Target, a DUF1292 domain-containing protein from Ezakiella (possibly one domain of it): MPESLAVFNESGEATNYLVQARFDLNGQEYIAISSAEDLSDELLFLRVEIDGSGNTIYTEPFPMETRKLEEKYKSIKKLLN
Starting binder, a nanobody: QVQLVESGGGLVQPGGSLRLSCAASGFLLSNKFTSWVRQAPGEGFEWVSSISTSGTVKDGDSAKGRFTTSRDDAKNTLYLQMSNLQPEDTGVYYCATGSASSKYIYLDSWGQGTQVTVSS

Structure prediction before any mutation:
Amino acid sequence: MPESLAVFNESGEATNYLVQARFDLNGQEYIAISSAEDLSDELLFLRVEIDGSGNTIYTEPFPMETRKLEEKYKSIKKLLN
Amino acid sequence: QVQLVESGGGLVQPGGSLRLSCAASGFLLSNKFTSWVRQAPGEGFEWVSSISTSGTVKDGDSAKGRFTTSRDDAKNTLYLQMSNLQPEDTGVYYCATGSASSKYIYLDSWGQGTQVTVSS
């Protein structure tokens, strides 16, 4: 099974996501994820960081980053073809 | 080799108590944000509680007043003490590691789960 991530909202309910790509944009690591639970092609992006103990931390990118992240993902997708 | 193994589940009557354990190997729980999560038959995952690296516990609505989460760093084990169990608490209980932002909890490493059944 591909790499996956469960995301819990403020109500404590989960959505399961599949990791579609890992990439760097201007020195910051990101992942592109899509829902494992529906057929949508919608992508979401998360910032990936490593804390002082070596643990992977995910945070939400700022809304202004979304367009550049989408452009980067599309270019990666073309290279994989 | 990173591993999480839950135990302590079983069949109890309504009003009963159980203590669940999650033994970690290959890493220190004191270095990871760790959560208890449950899944009732035919339903999605529900967050039960989390413990930060510093030991701060946050409880979900289902845990408040009835469940206590703790961590024993010497045994590298996470615990969930459940009391006053009711049939709606029936499900598979998992421990999982990951991270939290101000808005979301992200879990990417899971144990196999332990079954809790509350039935009269």
């Amino acid at each position: 099974m591909p790499e996956s991530l469960a995301v819990f909202n403020e109500s404590g309910e989960a959505t399961n996501y599949l990791v579609q790509a890992r990439f760097d944009l201007n020195g910051q690591e990101y992942i592109a994820i899509s829902s494992a639970e529906d057929l949508s092609d919608e992508l979401l992006f998360l910032r990936v960081e490593i804390d002082g103990s070596g643990n992977t931390i995910y945070t939400e990118p700022f809304p202004m980053e979304t367009r550049k992240l989408e452009e980067k993902y599309k270019s990666i997708k073309k290279l994989l073809n | 080799q990173v591993q999480l193994v839950e135990s302590g589940g079983g069949l109890v009557q309504p009003g009963g108590s159980l203590r669940l354990s999650c033994a970690a190997s290959g890493f220190l729980l004191s270095n990871k944000f760790t959560s208890w999560v449950r899944q009732a038959p035919g339903e999605g995952f529900e967050w039960v509680s989390s413990i930060s690296t510093s030991g701060t516990v946050k409880d979900g609505d289902s845990a408040k007043g009835r469940f206590t989460t703790s961590r024993d760093d010497a045994k590298n084990t996470l615990y969930l003490q459940m009391s006053n169990l009711q049939p709606e608490d029936t499900g598979v209980y998992y421990c999982a590691t990951g991270s939290a932002s101000s808005k979301y909890i992200y879990l990417d490493s899971w144990g196999q789960g332990t079954q809790v059944t509350v039935s009269s």

Residues are numbered sequentially along each chain shown. All structures and binding effects here are computed by a prediction model, not measured in a laboratory.

The site is mostly strands of the target. A nonpolar strip runs through L5, A6, V7 and F8, with L44, L46 and I57 nearby. Around it lie polar and acidic residues: E10, D51, S53, N55 and E60.

The starting binder meets the strip mainly with CDR3. The backbones of its I105 and L107 pair with those of the target's F8 and A6, and its Y106 lies among L5, V7, L46 and Y58 while hydrogen-bonding E60. Framework residues V37, F45, W47 and W110 gather around F8. In CDR1, N31 and K32 sit near S53 and N55. This binder is the first current lead.

Mutant 1

Q: Four CDR3 changes are made together: S99->K, S101->T, Y104->N and Y106->S. S99 touches I57 and hydrogen-bonds the backbone of Y58; S101 hydrogen-bonds E60; Y104 rests against V7, N9 and E60; Y106 fills the nonpolar patch and hydrogen-bonds E60. Is this a gain-of-affinity combination?

A: No, it is predicted to reduce affinity, and by a large margin, so the lead stays. The model finds no dependable placement for the new side chains, so their contacts cannot be read. A likely contributor is the loss of two aromatic rings from a largely nonpolar surface, though the changes are not separated.

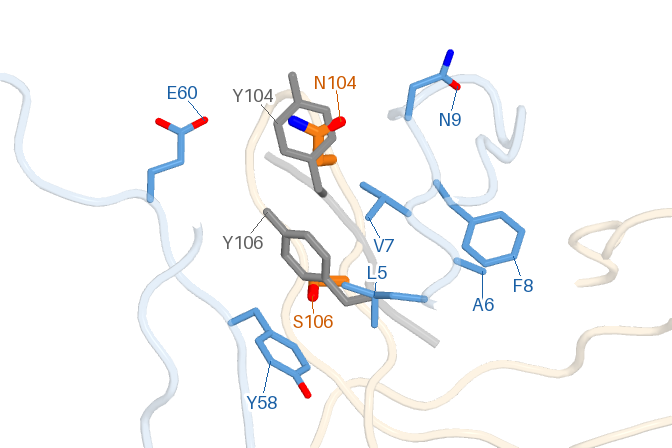
Y106->S and Y104->N, with the old side chains in gray, the new ones in orange and target residues such as L5, V7, N9 and E60 in blue. Only one of the repeated predictions is pictured each time, with dashes for its possible hydrogen bonds; only those that persist from model to model count as bonds in the text.

Mutant 2

Q: The changes are S99->K, S101->N, Y106->H and D108->Y. In the current lead, S99 touches I57 and bonds to the backbone of Y58, S101 bonds to E60, Y106 sits among L5, V7, L46 and Y58 with a bond to E60, and D108 hydrogen-bonds Y58. Would they help or hurt the interaction with the target?

A: Hurt, according to the prediction, and badly. The lead is unchanged. Again no reliable interface emerges to inspect. Histidine is smaller and more polar than tyrosine, which may suit the patch around Y106 poorly, but any of the four changes could be at fault.

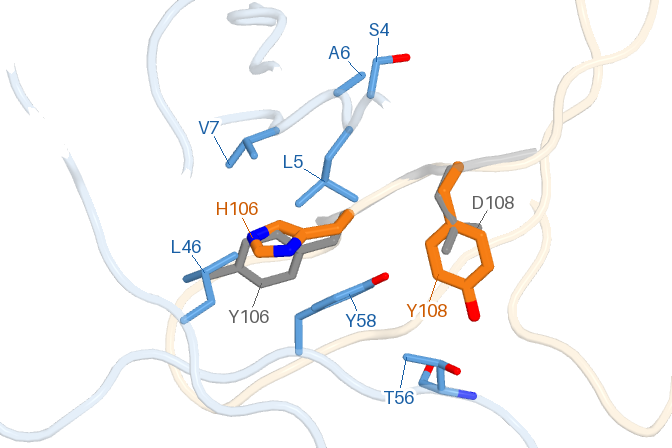
Y106->H and D108->Y, with the mutant laid onto the earlier design's pose, near the target's L5, V7, L46 and Y58.

Mutant 3

Q: Thinking about L107->I with D108->W for the binder. L107 pairs backbone to backbone with A6 and its side chain touches F8; D108 hydrogen-bonds Y58. Worth it?

A: Probably, yes. A plain gain in binding is predicted, and this mutant becomes the current lead. I107 keeps both contacts of L107, while W108 now lies against L5, I57 and Y58. The binder's K32 also gains a salt bridge with D51, while N31 loses its contacts with S53 and N55. The likely reason is that a large aromatic side chain suits this nonpolar spot better than a small charged one, though the two changes arrive together.

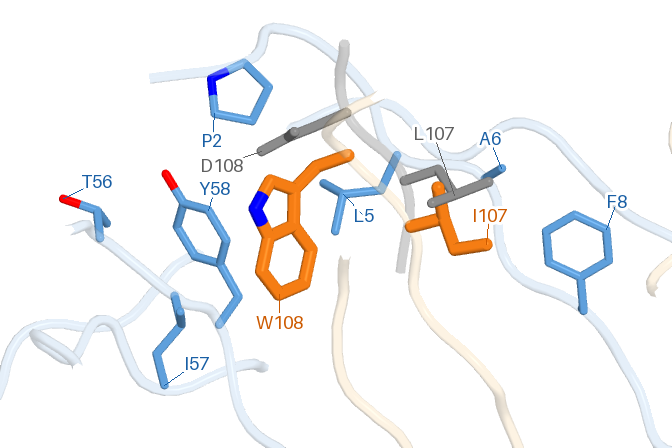
D108->W and L107->I beside the target's L5, F8, I57 and Y58.

Mutant 4

Q: Briefly: S99->A plus W108->D, and binding? S99 hydrogen-bonds the backbone of Y58, and W108 covers L5, I57 and Y58.

A: Impairs it, by a large predicted margin; the lead is kept. The model gives no trustworthy view of A99 or D108. Alanine cannot make the side-chain hydrogen bond of serine, and aspartate brings charge to a nonpolar spot. Either could explain the drop, and nothing here separates them.

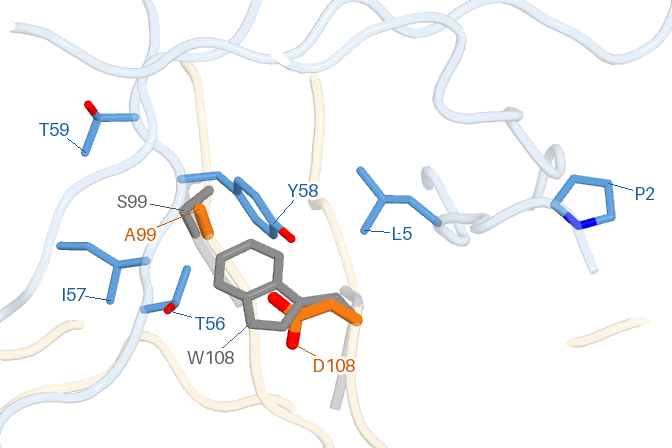
W108->D and S99->A near the target's L5, I57, Y58 and T59.

Mutant 5

Q: The changes are L28->M, S101->T, Y104->H and I107->A. L28 has no lasting contact with the target; S101 touches and hydrogen-bonds E60; Y104 lies against V7 and L44; I107 pairs with A6 through its backbone and touches F8. True or false: compared with the current lead, this set changes predicted binding very little.

A: True, so the lead stays. The binder does shift, however. T101 moves to D41, E42 and L44, and H104 reaches V7, N9, S35, E37 and D41. A107 keeps the backbone pairing but not the contact with F8. K58 and K103 form salt bridges with E10 and D38, while K32 loses its own with D51. New polar contacts may be offsetting the lost ones.

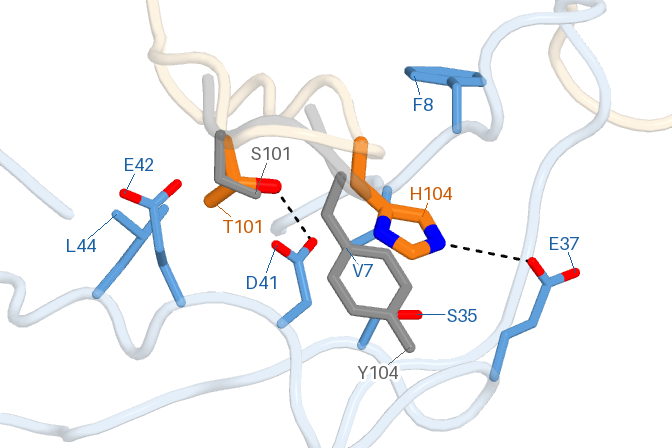
Y104->H and S101->T, with the old binder laid onto the new pose, near the target's V7, S35, E37, D41 and L44.

Mutant 6

Q: The changes are F27->R, L28->I, Y104->W and W108->F. F27 only grazes N55, L28 has no lasting contact, Y104 lies against V7 and L44, and W108 covers L5, I57 and Y58. After them, how well does this binder bind?

A: Probably much less well than before, so the lead does not move. None of the new side chains can be placed with confidence. Phenylalanine offers less surface than tryptophan at position 108, which is one possible cause; the arginine at 27 is another.

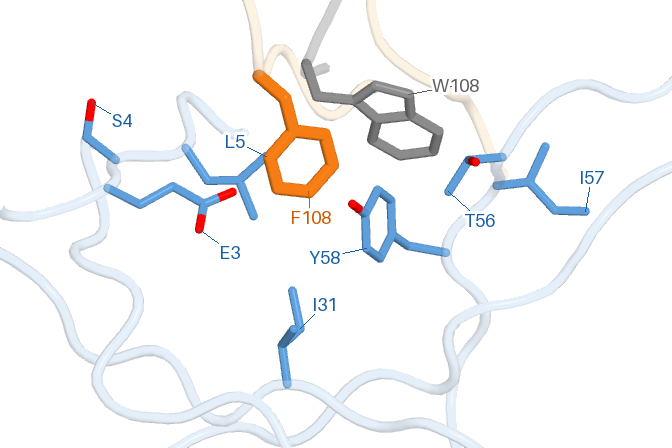
W108->F near the target's L5, I31, I57 and Y58.

Mutant 7

Q: Are N31->K, K103->Y, I105->R and I107->M gain-of-affinity substitutions when combined? N31 hydrogen-bonds S53, and K103 skims F8, N9 and E10. I105 and I107 pair through their backbones with F8 and A6, and both side chains touch F8.

A: No, together they are predicted to reduce affinity sharply, and the lead stands. Yet many contacts survive. K31 still touches S53, Y103 gains backbone pairing and contact with E10, and M107 keeps what I107 had. R105 retains only the backbone pairing, and K32 loses its salt bridge with D51. A charged arginine beside nonpolar F8 may be costly, but the contacts do not fully explain so large a drop.

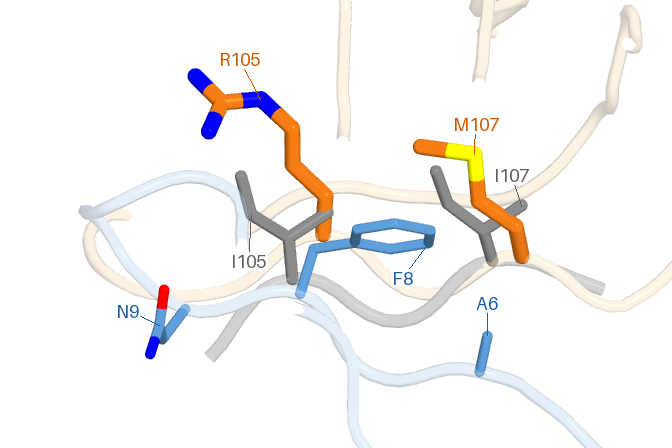
I107->M and I105->R near the target's A6, F8 and N9.

Mutant 8

Q: Would S101->T with Y106->F help or hurt the interaction with the target? S101 touches and hydrogen-bonds E60. Y106 lies against V7, L46 and E60, and also hydrogen-bonds E60.

A: Hurt, with a large predicted loss; the lead remains. The new contacts cannot be resolved. Phenylalanine keeps the ring but lacks the hydroxyl, so it cannot repeat the hydrogen bond to E60. That makes F106 a reasonable suspect, especially as T101 was tolerated in mutant 5, though in a shifted pose and other company.

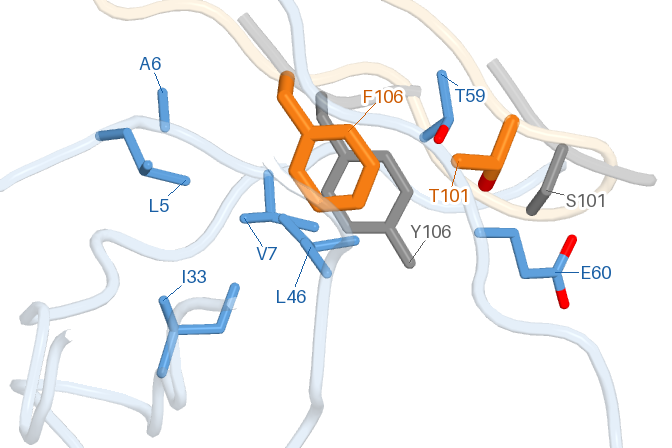
Y106->F and S101->T near the target's V7, L46, T59 and E60.

Mutant 9

Q: Thinking about K32->H with S101->G for the binder. K32 forms a salt bridge with D51; S101 touches and hydrogen-bonds E60. Worth it?

A: Probably, yes. A plain gain in binding is predicted, and this mutant becomes the current lead. H32 hydrogen-bonds D51, while G101 merely grazes E60. Next door, S102 now bonds to E60 through both its side chain and its backbone, and the backbone of G26 reaches N55. Glycine, having no side chain, may make room for S102 to take over E60, but the two changes are not tested apart.

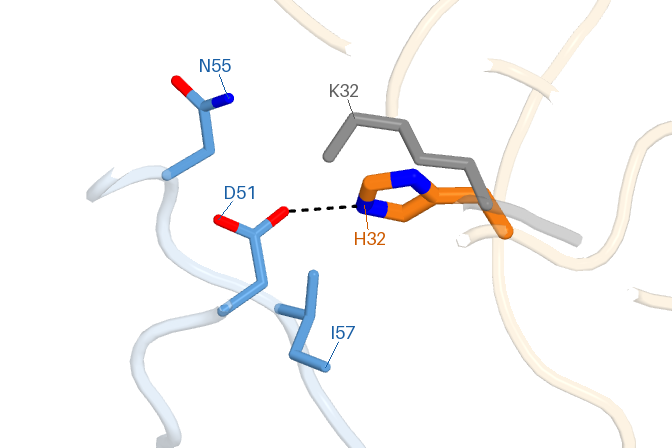
K32->H near the target's D51, N55 and I57.

Mutant 10

Q: Briefly: F27->T, N31->T, H32->K and Y104->W, and binding? F27 only brushes N55, N31 has no lasting contact in this lead, H32 hydrogen-bonds D51, and Y104 lies against V7, N9 and L44.

A: Improves it, plainly, by prediction; this is the new current lead. T27 hydrogen-bonds S53 and N55, and T31 touches G52 and bonds to S53. K32 regains the salt bridge with D51 and adds contact with N55. W104 covers the same residues as Y104. Small hydroxyl side chains probably suit this polar corner better than a phenylalanine does, but the gain belongs to the set as a whole.

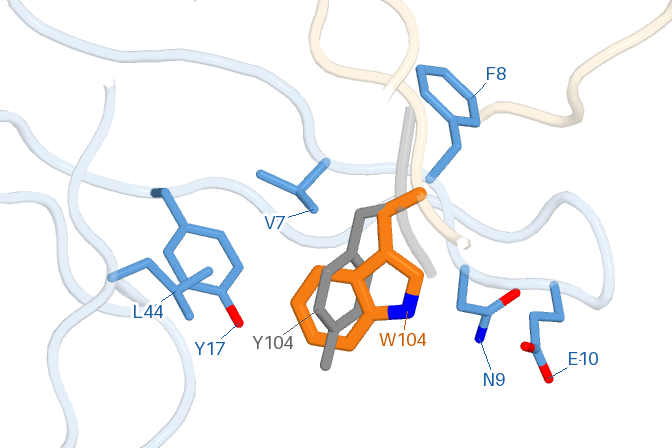
Y104->W near the target's V7, N9, Y17 and L44.

Mutant 11

Q: The changes are T31->S, S102->T, I107->L and W108->D. T31 touches G52 and bonds to S53; S102 bonds to E60 through side chain and backbone; I107 pairs with A6 and touches F8; W108 lies against P2, L5, I57 and Y58. True or false: compared with the current lead, they change binding to the target very little.

A: False; binding is predicted to deteriorate greatly, and the lead holds. No usable interface is predicted. W108->D also featured in mutant 4, another large loss. A charged side chain replacing an aromatic one there is a consistent suspect, though never tested alone.

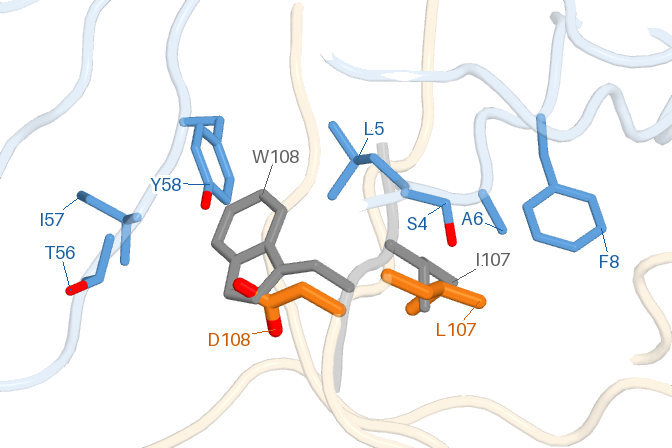
W108->D and I107->L near the target's L5, F8, I57 and Y58.

Mutant 12

Q: After G101->R, I105->N, Y106->N and I107->L, how well does this binder bind? G101 grazes E60, I105 pairs with F8 through its backbone, Y106 touches V7, L46 and E60 and bonds to E60, and I107 pairs with A6 and touches F8.

A: Probably far less well than before, so the lead is retained. The modelled contacts are too uncertain to describe. Asparagine is small and polar, a likely poor replacement for tyrosine against V7 and L46, but the other changes may contribute.

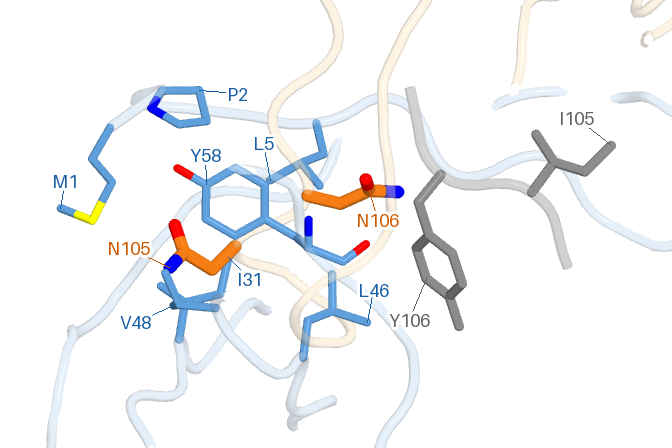
Y106->N and I105->N, with the mutant laid onto the earlier design's pose, near the target's L5, I31, L46 and Y58.

Mutant 13

Q: Is T31->N with T56->G a gain-of-affinity pair? T31 touches G52 and hydrogen-bonds S53. The binder's T56, in CDR2, has no lasting contact with the target.

A: No, affinity is predicted to be about unchanged, and the lead stays. N31 makes the same contacts as T31, and G56 touches nothing steadily, just like its predecessor. Both threonine and asparagine are small, polar and able to hydrogen-bond, which probably explains the tie.

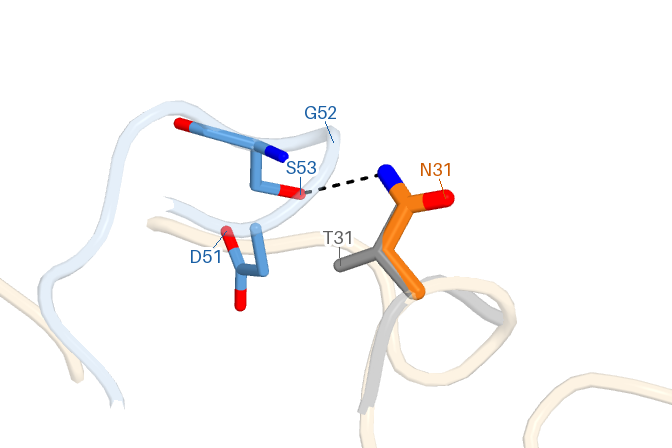
T31->N near the target's D51, G52 and S53.

Mutant 14

Q: Would G26->Y and G101->Q help or hurt the interaction with the target? G26 lightly meets N55, and G101 lightly meets E60.

A: Hurt, and the predicted loss is large; the lead is untouched. Q101 does gain a hydrogen bond to the backbone of E60, but Y26 finds no steady partner. The binder shifts, and T27 loses its bonds to S53 and N55, as does the backbone of L28 its bond to S53. A bulky tyrosine in place of glycine may disturb CDR1, though Q101 could share the blame.

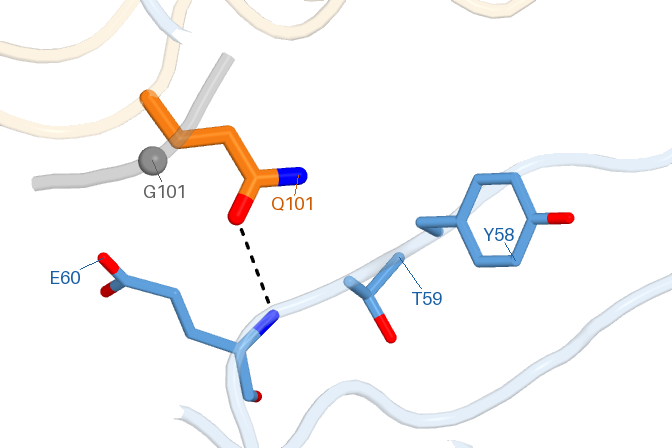
G101->Q near the target's Y58, T59 and E60.

Mutant 15

Q: Thinking about K32->S with Y106->D for the binder. K32 has its salt bridge with D51 and also touches and hydrogen-bonds N55. Y106 lies against V7, L46 and E60 and bonds to E60. Worth it?

A: Probably not; binding is predicted to fall steeply, and the lead stays. The new side chains have no settled position. Charge offers a likely reason: S32 cannot form a salt bridge with D51, and D106 would bring a negative charge near E60. The two effects are not separated.

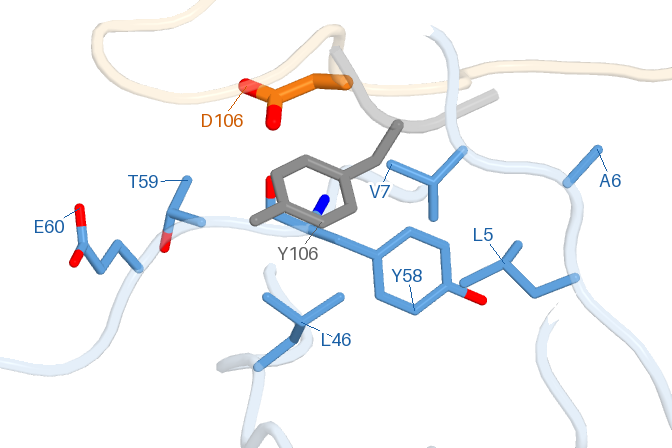
Y106->D near the target's V7, L46, Y58 and E60.

Mutant 16

Q: Briefly: K103->Y plus W108->R, and binding? K103 lies against E10, and W108 against P2, L5, I57 and Y58.

A: Impairs it, by a large predicted margin, so the lead is kept. The replacements cannot be placed reliably. Arginine puts a charge where tryptophan had nonpolar neighbours, a probable cost, but Y103 may matter too.

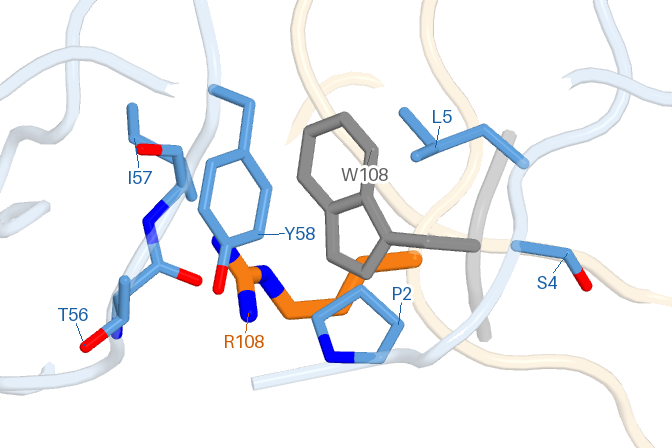
W108->R, with the mutant laid onto the earlier design's pose, near the target's P2, L5, I57 and Y58.

What this target wants

The overall best is mutant 10, predicted to bind far better than the starting binder. It carries F27->T, N31->T, S101->G, Y104->W, L107->I and D108->W; K32 is back to its original lysine.
Final binder: QVQLVESGGGLVQPGGSLRLSCAASGTLLSTKFTSWVRQAPGEGFEWVSSISTSGTVKDGDSAKGRFTTSRDDAKNTLYLQMSNLQPEDTGVYYCATGSAGSKWIYIWSWGQGTQVTVSS

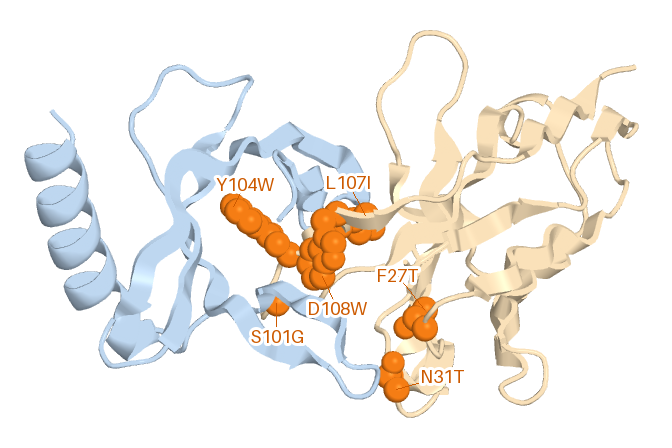
The whole final complex, with the target in pale blue, the binder in pale orange and the side chains that differ from the start as orange spheres.

The predictions favor a binder that lays CDR3 along the target's A6 and F8, pairing backbones, with framework residues closing around F8.

Position 108 favors tryptophan against P2, L5, I57 and Y58. Replacing it with aspartate, phenylalanine or arginine always accompanies a large predicted loss, though never alone. Position 106 favors tyrosine, which combines a ring for V7 and L46 with a hydroxyl for E60. Serine, histidine, phenylalanine, asparagine and aspartate all appear in losing sets, again never alone.

Position 104 accepts tryptophan over V7, N9 and L44, but its own share of the gain is unknown. At 107, isoleucine serves well, and alanine is tolerated in a shifted pose.

In CDR1, the polar corner favors small hydrogen-bonding side chains at 27 and 31, and a basic one at 32 facing D51. Near E60, glycine at 101 beside serine at 102 is a promising pair.

What to avoid, with the doubt that combined changes leave: charge at 105 or 108, an acid at 106, and bulk at 26.